# Designing a nanobody against an Ilumatobacter anti-anti-sigma factor

The target is an anti-anti-sigma factor from Ilumatobacter, possibly a single domain of the protein.

Target sequence: MSPLGRIRERGDGTTVVDLDGDADLGALPTLHQLLTRAVDRATNVVLVDLDGLTVLDDAALGLVIGAAAAARRRGVELRLVCTEPRRRERLADTRLDQIVPVDDRTTH

Starting nanobody, numbered sequentially: QVQLQESGGGLVQAGGSLRLSCAASGNTVSRLAMGWYRQAPGKEREFVAAIYLGWPPDYADSVKGRFTISRDNAKNTVYLQMNSLKPEDTAVYYCASGLPRYWGQGTQVTVSS

The two are predicted to dock like this:
């Protein structure tokens, strides 16, 4: 497992980014590379799984917003996976859940 | 909350240039995805340009090559440089953030022939 996460393919053509650890300022180049690779490889959907993260700061969320926009221009939908209640509340407080769809783990 | 303040609109002759500014405050995440929209009389608001953290800017086809979006992070300000203006560019221009979620009050741009 890389310091921040991995890209894998599900059997249904969905590309999944499994994030782990700290998505902070120091991780932004790695996060950008992972998101770019996932969006480039995807044919339909990219799932970005936030549940493995310990830290997710505002700059990392900003990169995800940009990735969702980039995916949309290529005909690919970017969605988040987030089951942790406090993080879901934070996404709602920043209204990111109204910009980028947020799934529970059962769709993973 | 995100607060957006546009400035720089006005009257300009066709072929001329204007630079719009949008000062942003408040929620940092929303400010990392910012853009410009415009609304002409009797028309729906339309996308003009957007700038994102770490991704290339995006432009409506009607303005590509004439308009440039840029950002000054130190000032929390986004700019729209508008060159080779046409009467069809006449509209109220709105700054927006959050793809978009938040809107400024708008600034009028009028291009005379």
């Amino acid at each position: 497992m890389s310091p921040l996460g991995r890209i894998r393919e599900r059997g249904d053509g969905t590309t999944v980014v499994d994030l782990d650890g700290d998505a902070d300022l120091g991780a932004l180049p790695t996060l950008h590379q992972l998101l770019t690779r996932a969006v480039d490889r995807a044919t339909n959907v990219v799932l970005v799984d936030l549940d493995g993260l310990t830290v997710l700061d505002d700059a990392a969320l900003g990169l995800v917003i940009g990735a969702a926009a980039a995916a949309r221009r290529r005909g690919v939908e970017l969605r988040l996976v987030c089951t942790e209640p406090r993080r879901r509340e934070r996404l709602a407080d920043t209204r990111l859940d109204q910009i980028v769809p947020v799934d529970d783990r059962t769709t993973h | 909350q995100v607060q957006l303040q546009e400035s720089g609109g006005g009257l300009v002759q066709a072929g001329g240039s204007l630079r719009l500014s949008c000062a942003a405050s408040g929620n940092t995440v929303s400010r990392l995805a910012m853009g410009w929209y415009r609304q002409a009389p009797g028309k729906e608001r339309e996308f003009v340009a957007a700038i994102y953290l770490g991704w290339p800017p995006d432009y409506a086809d009607s303005v590509k090559g004439r308009f440039t979006i840029s950002r000054d992070n130190a000032k929390n300000t986004v700019y729209l440089q508008m060159n080779s203006l046409k009467p069809e560019d006449t509209a109220v221009y709105y700054c927006a953030s959050g793809l978009p979620r938040y809107w400024g009050q708008g600034t009028q741009v009028t291009v005379s022939s």

All structures and binding effects described here are computed predictions, and none has been measured.

## L32R

L32R is a probable impairment to binding. In the starting design, CDR1 residue L32 rests against target G62, whereas the arginine variant cannot be placed on the target with confidence. Glycine offers a charged side chain no partner, so this spot likely suits the nonpolar leucine better. The starting design remains the incumbent, the best design so far.

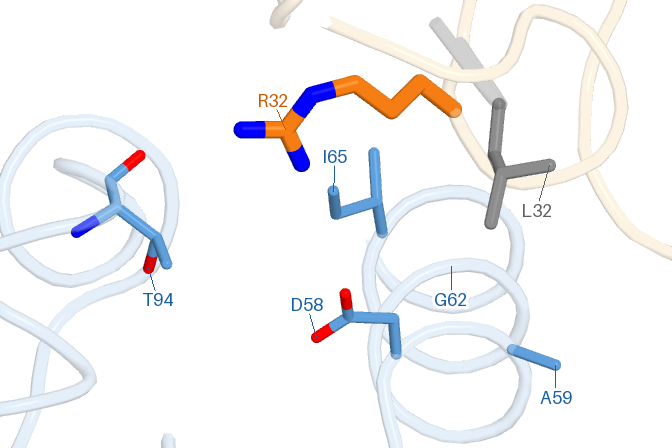
L32R laid onto the earlier pose, with the old side chain in gray, the new one in orange and target residues, including D58, G62 and I65, in blue. The close-ups each come from a single predicted structure, whose polar contacts are dashed; the text goes by what most predictions agree on, which may be fewer bonds.

## W55Y

Predicted binding rises with W55Y. The CDR2 tryptophan lies across target helix residues H32, L35, T36, G66, A67 and A70 and hydrogen-bonds to the backbone of L63. Tyrosine gives up L35 and that bond, but still covers H32, G66, A67 and A70 and forms a hydrogen bond to T36. The small glycine and alanines leave room for a flat ring, and tyrosine's hydroxyl plausibly makes it the better match beside the threonine. This design becomes the incumbent.

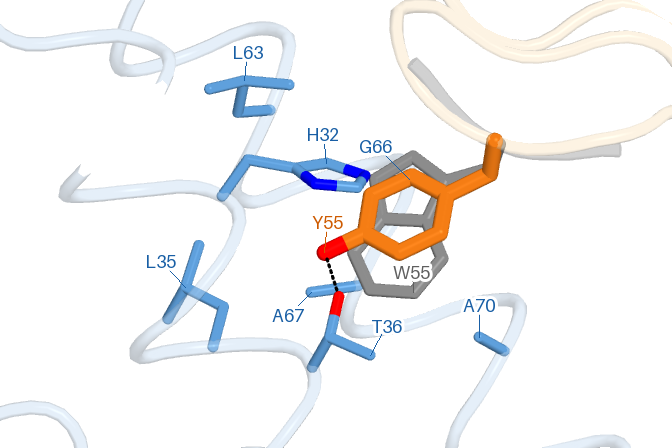
W55Y among target H32, L35, T36, L63, G66, A67 and A70.

## G98L

Following G98L, the modelled complex is more stable. This CDR3 position only grazes target I99 before and after, so its own contacts do not explain the gain. The pose shifts, however: binder Y52 reaches target I65, and binder L99 reaches target L61 and T94. Meanwhile, binder N27 loses its contact and hydrogen bond with target T94, and binder V29 leaves target L61. Leucine may act indirectly, by restricting a loop that glycine leaves flexible. The change is carried forward.

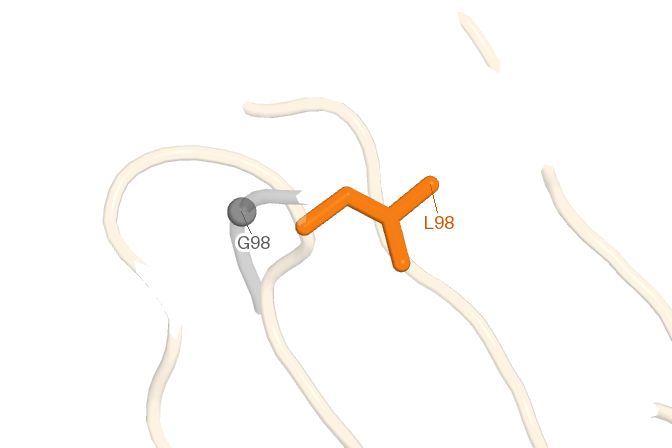
G98L, with the old binder laid onto the new pose and no target residue near enough to be drawn.

## Y55W

Y55W is predicted to weaken binding. The restored CDR2 tryptophan regains target L35 and the hydrogen bond to the L63 backbone, but loses tyrosine's bond to T36. The preference for tyrosine thus holds with binder L98 in place, suggesting that a well-placed polar group matters more here than a larger ring. The incumbent keeps Y55.

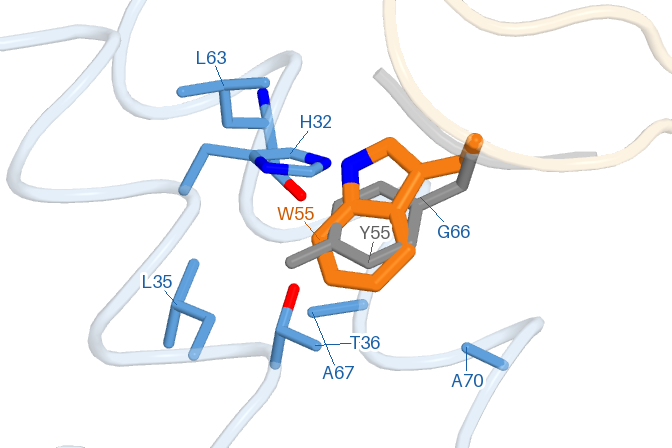
Y55W beside target H32, L35, T36, L63, G66, A67 and A70.

## R101Y

Introduced into the incumbent, R101Y is a predicted improvement. The CDR3 arginine has no steady target contact in that design. Tyrosine settles against target R95, Q98 and I99, and its backbone hydrogen-bonds to that of T94. Binder L98 also gains contact with target I65, and binder P100 with target T94. An aromatic ring can lie along the nonpolar stretches of these side chains and avoids a positive charge near R95, which may help seat the loop. Y101 joins the incumbent.

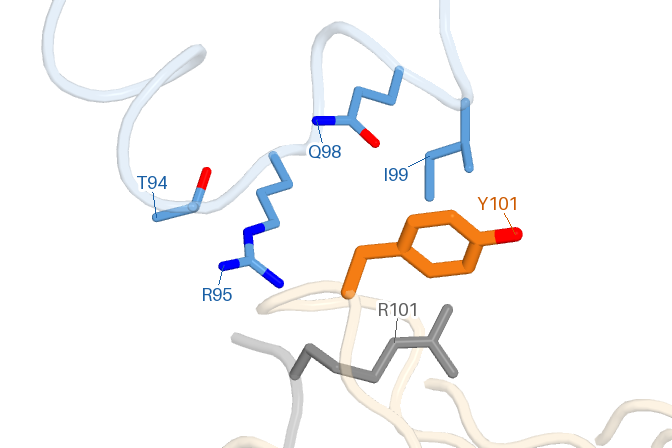
R101Y with target T94, R95, Q98 and I99.

## D58R

D58R is a probable wash for binding. The binder's D58, in CDR2, forms a salt bridge with target R73. The charge-reversed variant takes a different pose, in which the arginine hydrogen-bonds to target T30 and the backbone of G26. Because the binder has moved, the tie says little about the value of the salt bridge in the original pose. The incumbent is unchanged.

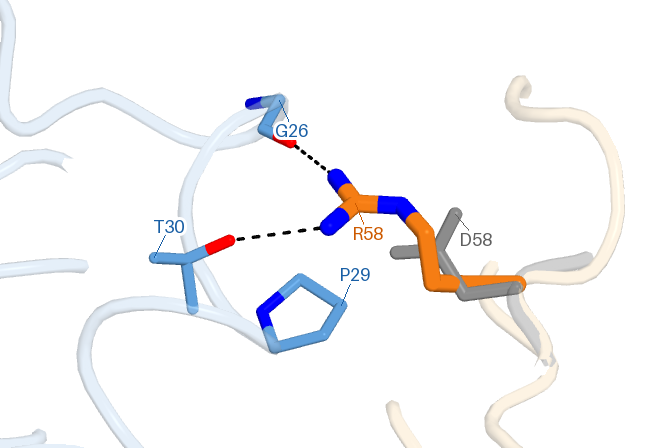
D58R near target G26, P29 and T30, with the old binder laid onto the new pose.

## Y101W

Computed binding drops with Y101W. The CDR3 tryptophan still touches target R95 and I99, but loses Q98 and the backbone hydrogen bond with T94. Binder L98 also parts from target I65, although binder P57 gains a backbone hydrogen bond to target R73. The larger ring seems to disturb the way CDR3 sits, and tyrosine stays.

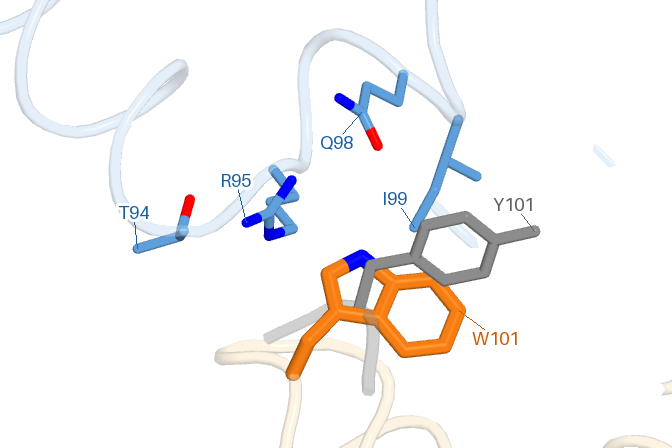
Y101W with target T94, R95, Q98 and I99.

## Y52M

Following Y52M, the complex is predicted to be far less stable. Y52, in CDR2, covers target helix residues I65, G66 and A69, and the methionine variant has no reliable binding position. Methionine is hydrophobic but slender and flexible, so it may be a poor substitute for a rigid ring on this shallow surface. The change is discarded.

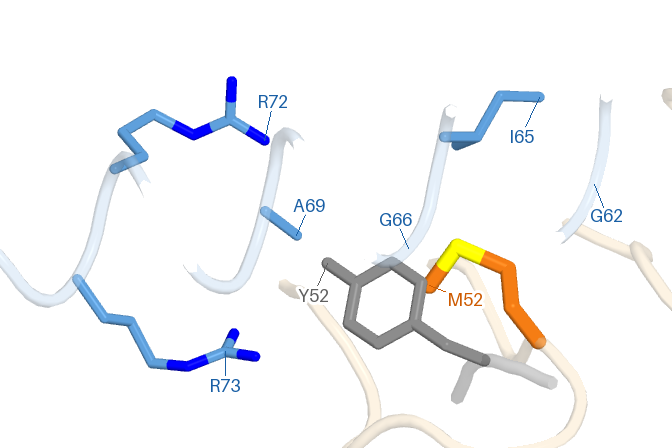
Y52M near target G62, I65, G66, A69, R72 and R73.

## Y52L

Y52L greatly weakens predicted binding. The branched leucine also leaves the binder's placement uncertain, so no new contacts can be compared with tyrosine's hold on target I65, G66 and A69. Together, the two substitutions suggest that hydrophobicity alone is insufficient and that tyrosine's shape or reach matters. The incumbent retains Y52.

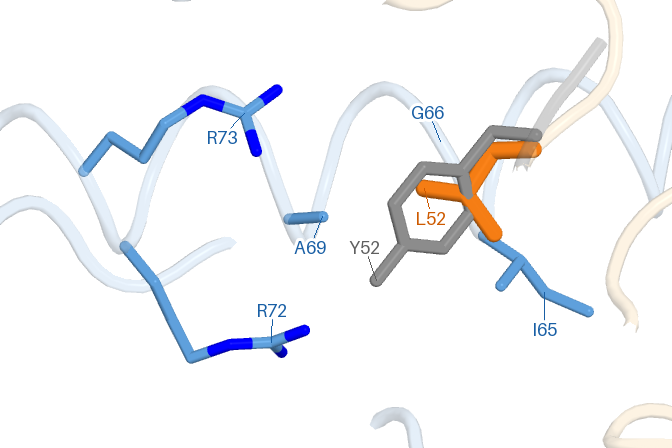
Y52L laid onto the earlier pose, near target I65, G66, A69, R72 and R73.

## G54E

G54E is a large setback for modelled binding. The backbone of this CDR2 glycine hydrogen-bonds to target H32. Glutamate touches target H32 and L63 but loses that bond, and binder L99 loses contact with target I65. A side chain here probably obstructs the close approach of the backbone, and a charge beside leucine may add to the cost. Glycine is kept.

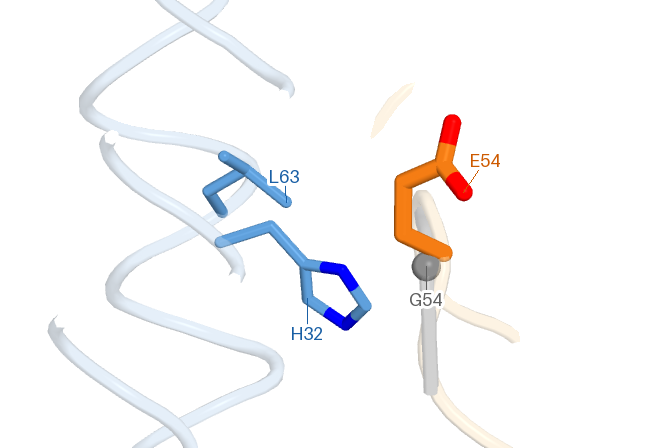
G54E beside target H32 and L63.

## P100H

P100H is a probable improvement for binding. The CDR3 proline simply rests on target T94. Histidine keeps that contact and adds two hydrogen bonds, one to target D58 and one from backbone to backbone with T94. Binder Y101 gives up its own backbone bond to T94 and its contact with target I99. Unlike proline, histidine has both a backbone NH and a polar ring, which likely suit this polar spot well enough to repay those losses. This design is the new incumbent.

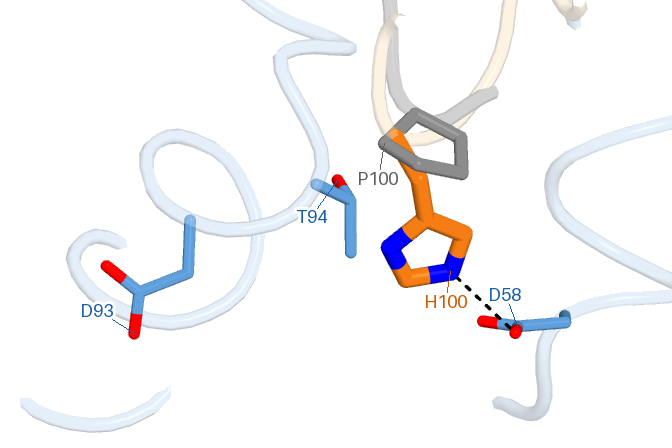
P100H with target D58, D93 and T94.

## L99F

Predicted binding falls sharply with L99F. The CDR3 leucine nestles among target D58, L61, I65, T94 and L96. Phenylalanine keeps the last three but trades D58 and L61 for R95 and I99, and binder H100 loses both hydrogen bonds. Binder V29 and L32 gain contacts with target D58 and G62, respectively. The ring appears to fit poorly in the space leucine fills, displacing its neighbor, and the change is dropped.

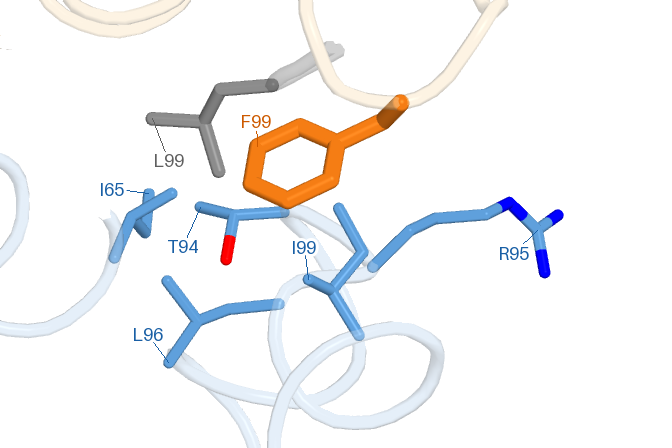
L99F near target I65, T94, R95, L96 and I99, with the old binder laid onto the new pose.

## G54T

Following G54T, the computed complex is much less stable. Threonine touches target H32 and hydrogen-bonds to it, in place of the bond made by the glycine backbone. Since a small neutral residue fares badly, as glutamate does, charge cannot be the whole explanation. This part of CDR2 may need glycine's minimal size or its unusual backbone freedom. G54 stays.

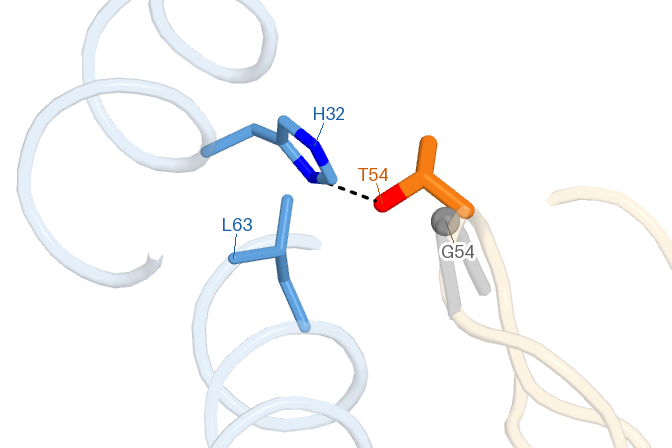
G54T beside target H32 and L63.

## Y55S

Y55S is expected to weaken binding greatly. Tyrosine spans target H32, L63, G66, A67 and A70 and bonds to T36, whereas serine touches only G66 and hydrogen-bonds to its backbone. New contacts of binder R31 with target L25 and binder L53 with target A59 do not compensate. A hydroxyl is apparently of little use without the ring that covers the surface and carries it to T36. The incumbent stands.

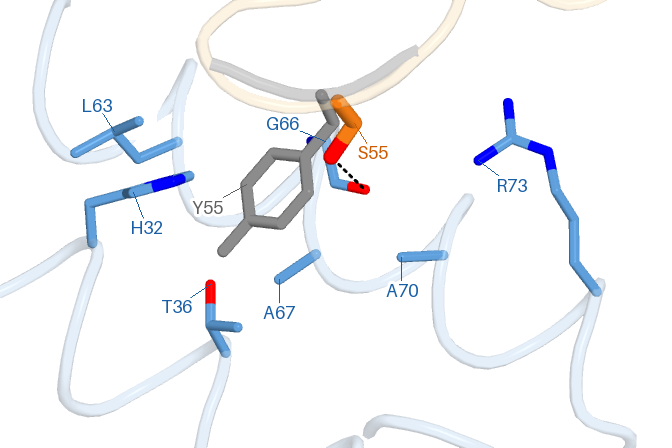
Y55S amid target H32, T36, L63, G66, A67, A70 and R73.

## L99W

In the incumbent, L99W is a major predicted setback. Tryptophan touches the same target residues as the CDR3 leucine: D58, L61, I65, T94 and L96. The contacts therefore do not explain the loss, although crowding would fit the results for both tryptophan and phenylalanine. Leucine is retained.

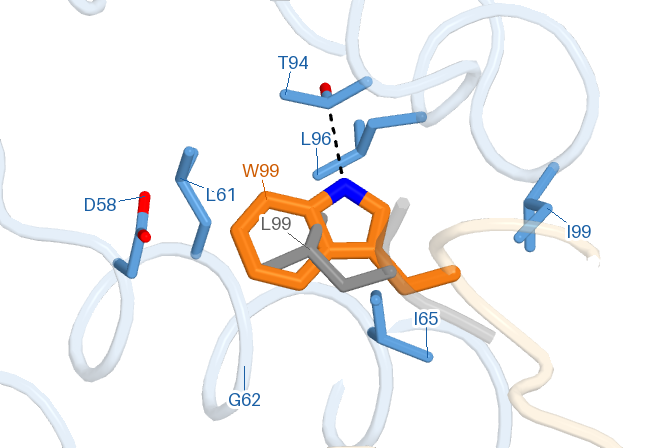
L99W among target D58, L61, G62, I65, T94, L96 and I99.

## L98H

L98H is a probable impairment to binding. By this stage the CDR3 leucine sits against target I65, whereas histidine only brushes target I65, T94 and I99. Binder H100 also loses its hydrogen bond to target D58. Leucine now outperforms both glycine and histidine, suggesting that an aliphatic side chain helps hold this loop in a favorable position. The incumbent keeps L98.

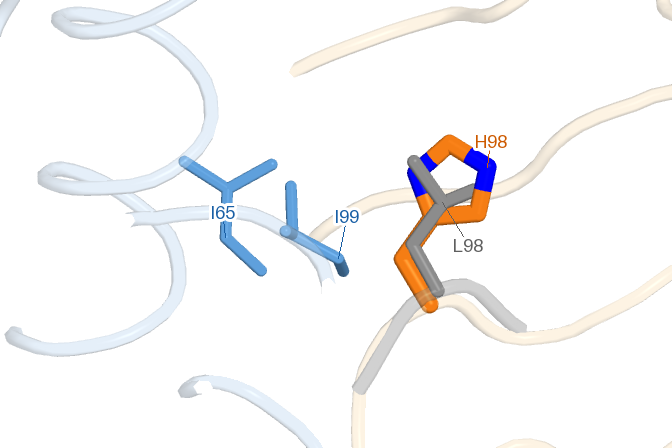
L98H near target I65 and I99.

## Y55G

Expected binding drops steeply with Y55G. Glycine removes the CDR2 side chain that covers target H32, L63, G66, A67 and A70 and bonds to T36, and the modelled position of the binder becomes unreliable. Tyrosine leads tryptophan, while serine and glycine fall far behind, which points to this ring as an anchor of the interface. The change is not kept.

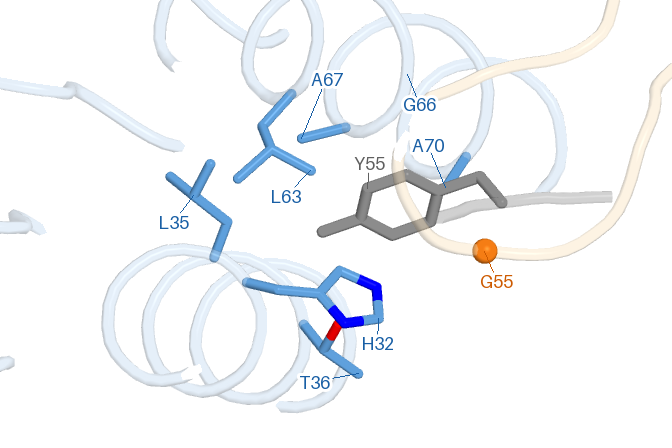
Y55G with target H32, L35, T36, L63, G66, A67 and A70.

## A33F

Following A33F, the predicted complex is far less stable. The CDR1 alanine touches target I65, while phenylalanine meets target A59 and G62 instead. Binder L99 loses its contacts with target I65, T94 and L96. The added bulk probably keeps CDR3 from seating against that patch, so alanine stays.

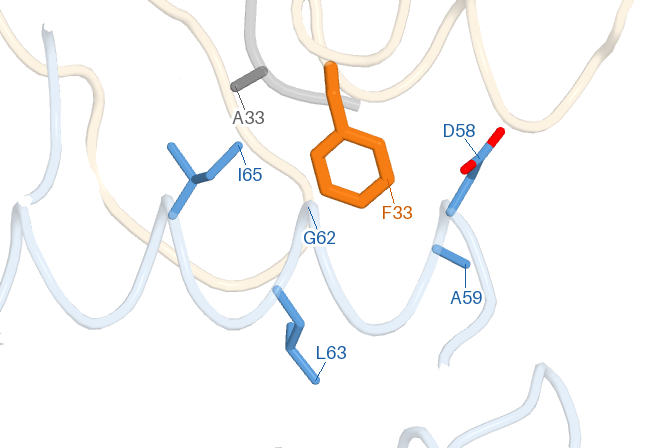
A33F near target D58, A59, G62, L63 and I65.

## H100G

H100G weakens computed binding. The CDR3 glycine makes only glancing contact with target T94 and R95, and both of histidine's hydrogen bonds, to target D58 and the T94 backbone, disappear. Glycine has the backbone NH that proline lacks, so histidine's advantage over both likely depends on its side chain. The incumbent keeps H100.

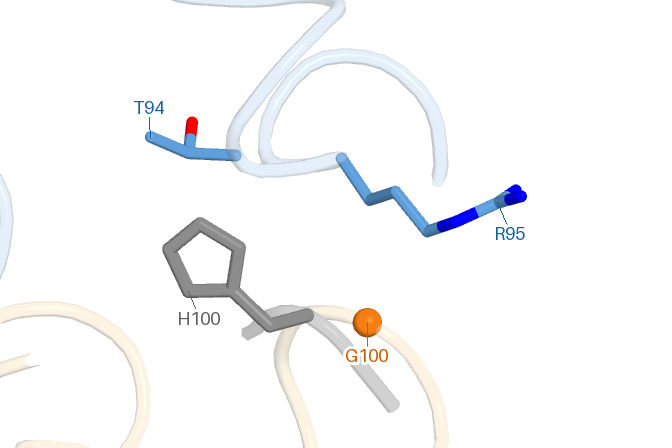
H100G near target T94 and R95, with the old binder laid onto the new pose.

## The resulting design

The best design overall carries W55Y/G98L/P100H/R101Y. It is predicted to bind far better than the starting nanobody, and its interface is modelled with confidence.

Final sequence: QVQLQESGGGLVQAGGSLRLSCAASGNTVSRLAMGWYRQAPGKEREFVAAIYLGYPPDYADSVKGRFTISRDNAKNTVYLQMNSLKPEDTAVYYCASLLHYYWGQGTQVTVSS

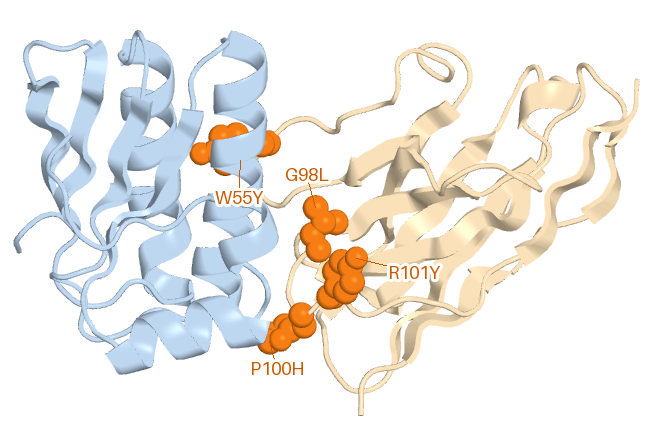
The whole final complex, with the target in pale blue, the binder in pale orange and the side chains that differ from the start as orange spheres.

## What the predictions favor

In CDR2, the predictions favor two tyrosines lying on the target's helices: Y52 over I65, G66 and A69, and Y55 over H32, L63, G66, A67 and A70, with a hydrogen bond to T36. Between them, glycine at binder position 54 lets the backbone bond to target H32. The salt bridge from binder D58 to target R73 is present, but its importance is unresolved.

In CDR3, they favor leucine at 98 against target I65 and leucine at 99 among target L61, I65 and L96. Histidine at 100 supplies hydrogen bonds to target D58 and the T94 backbone, and tyrosine at 101 lies along target R95. In CDR1, the original L32 and the small A33 are preferred to the one alternative tried for each.

The largest predicted losses come from replacing the ring at binder position 52 or 55 with a nonaromatic residue, adding a side chain at 54, or putting an aromatic at 33 or 99. Arginine at 32 or 101, tryptophan at 55 or 101, glycine or histidine at 98, and proline or glycine at 100 are also disfavored. In these models, the target rewards side chains matched to the size of each site, with polar groups placed where they can reach a partner.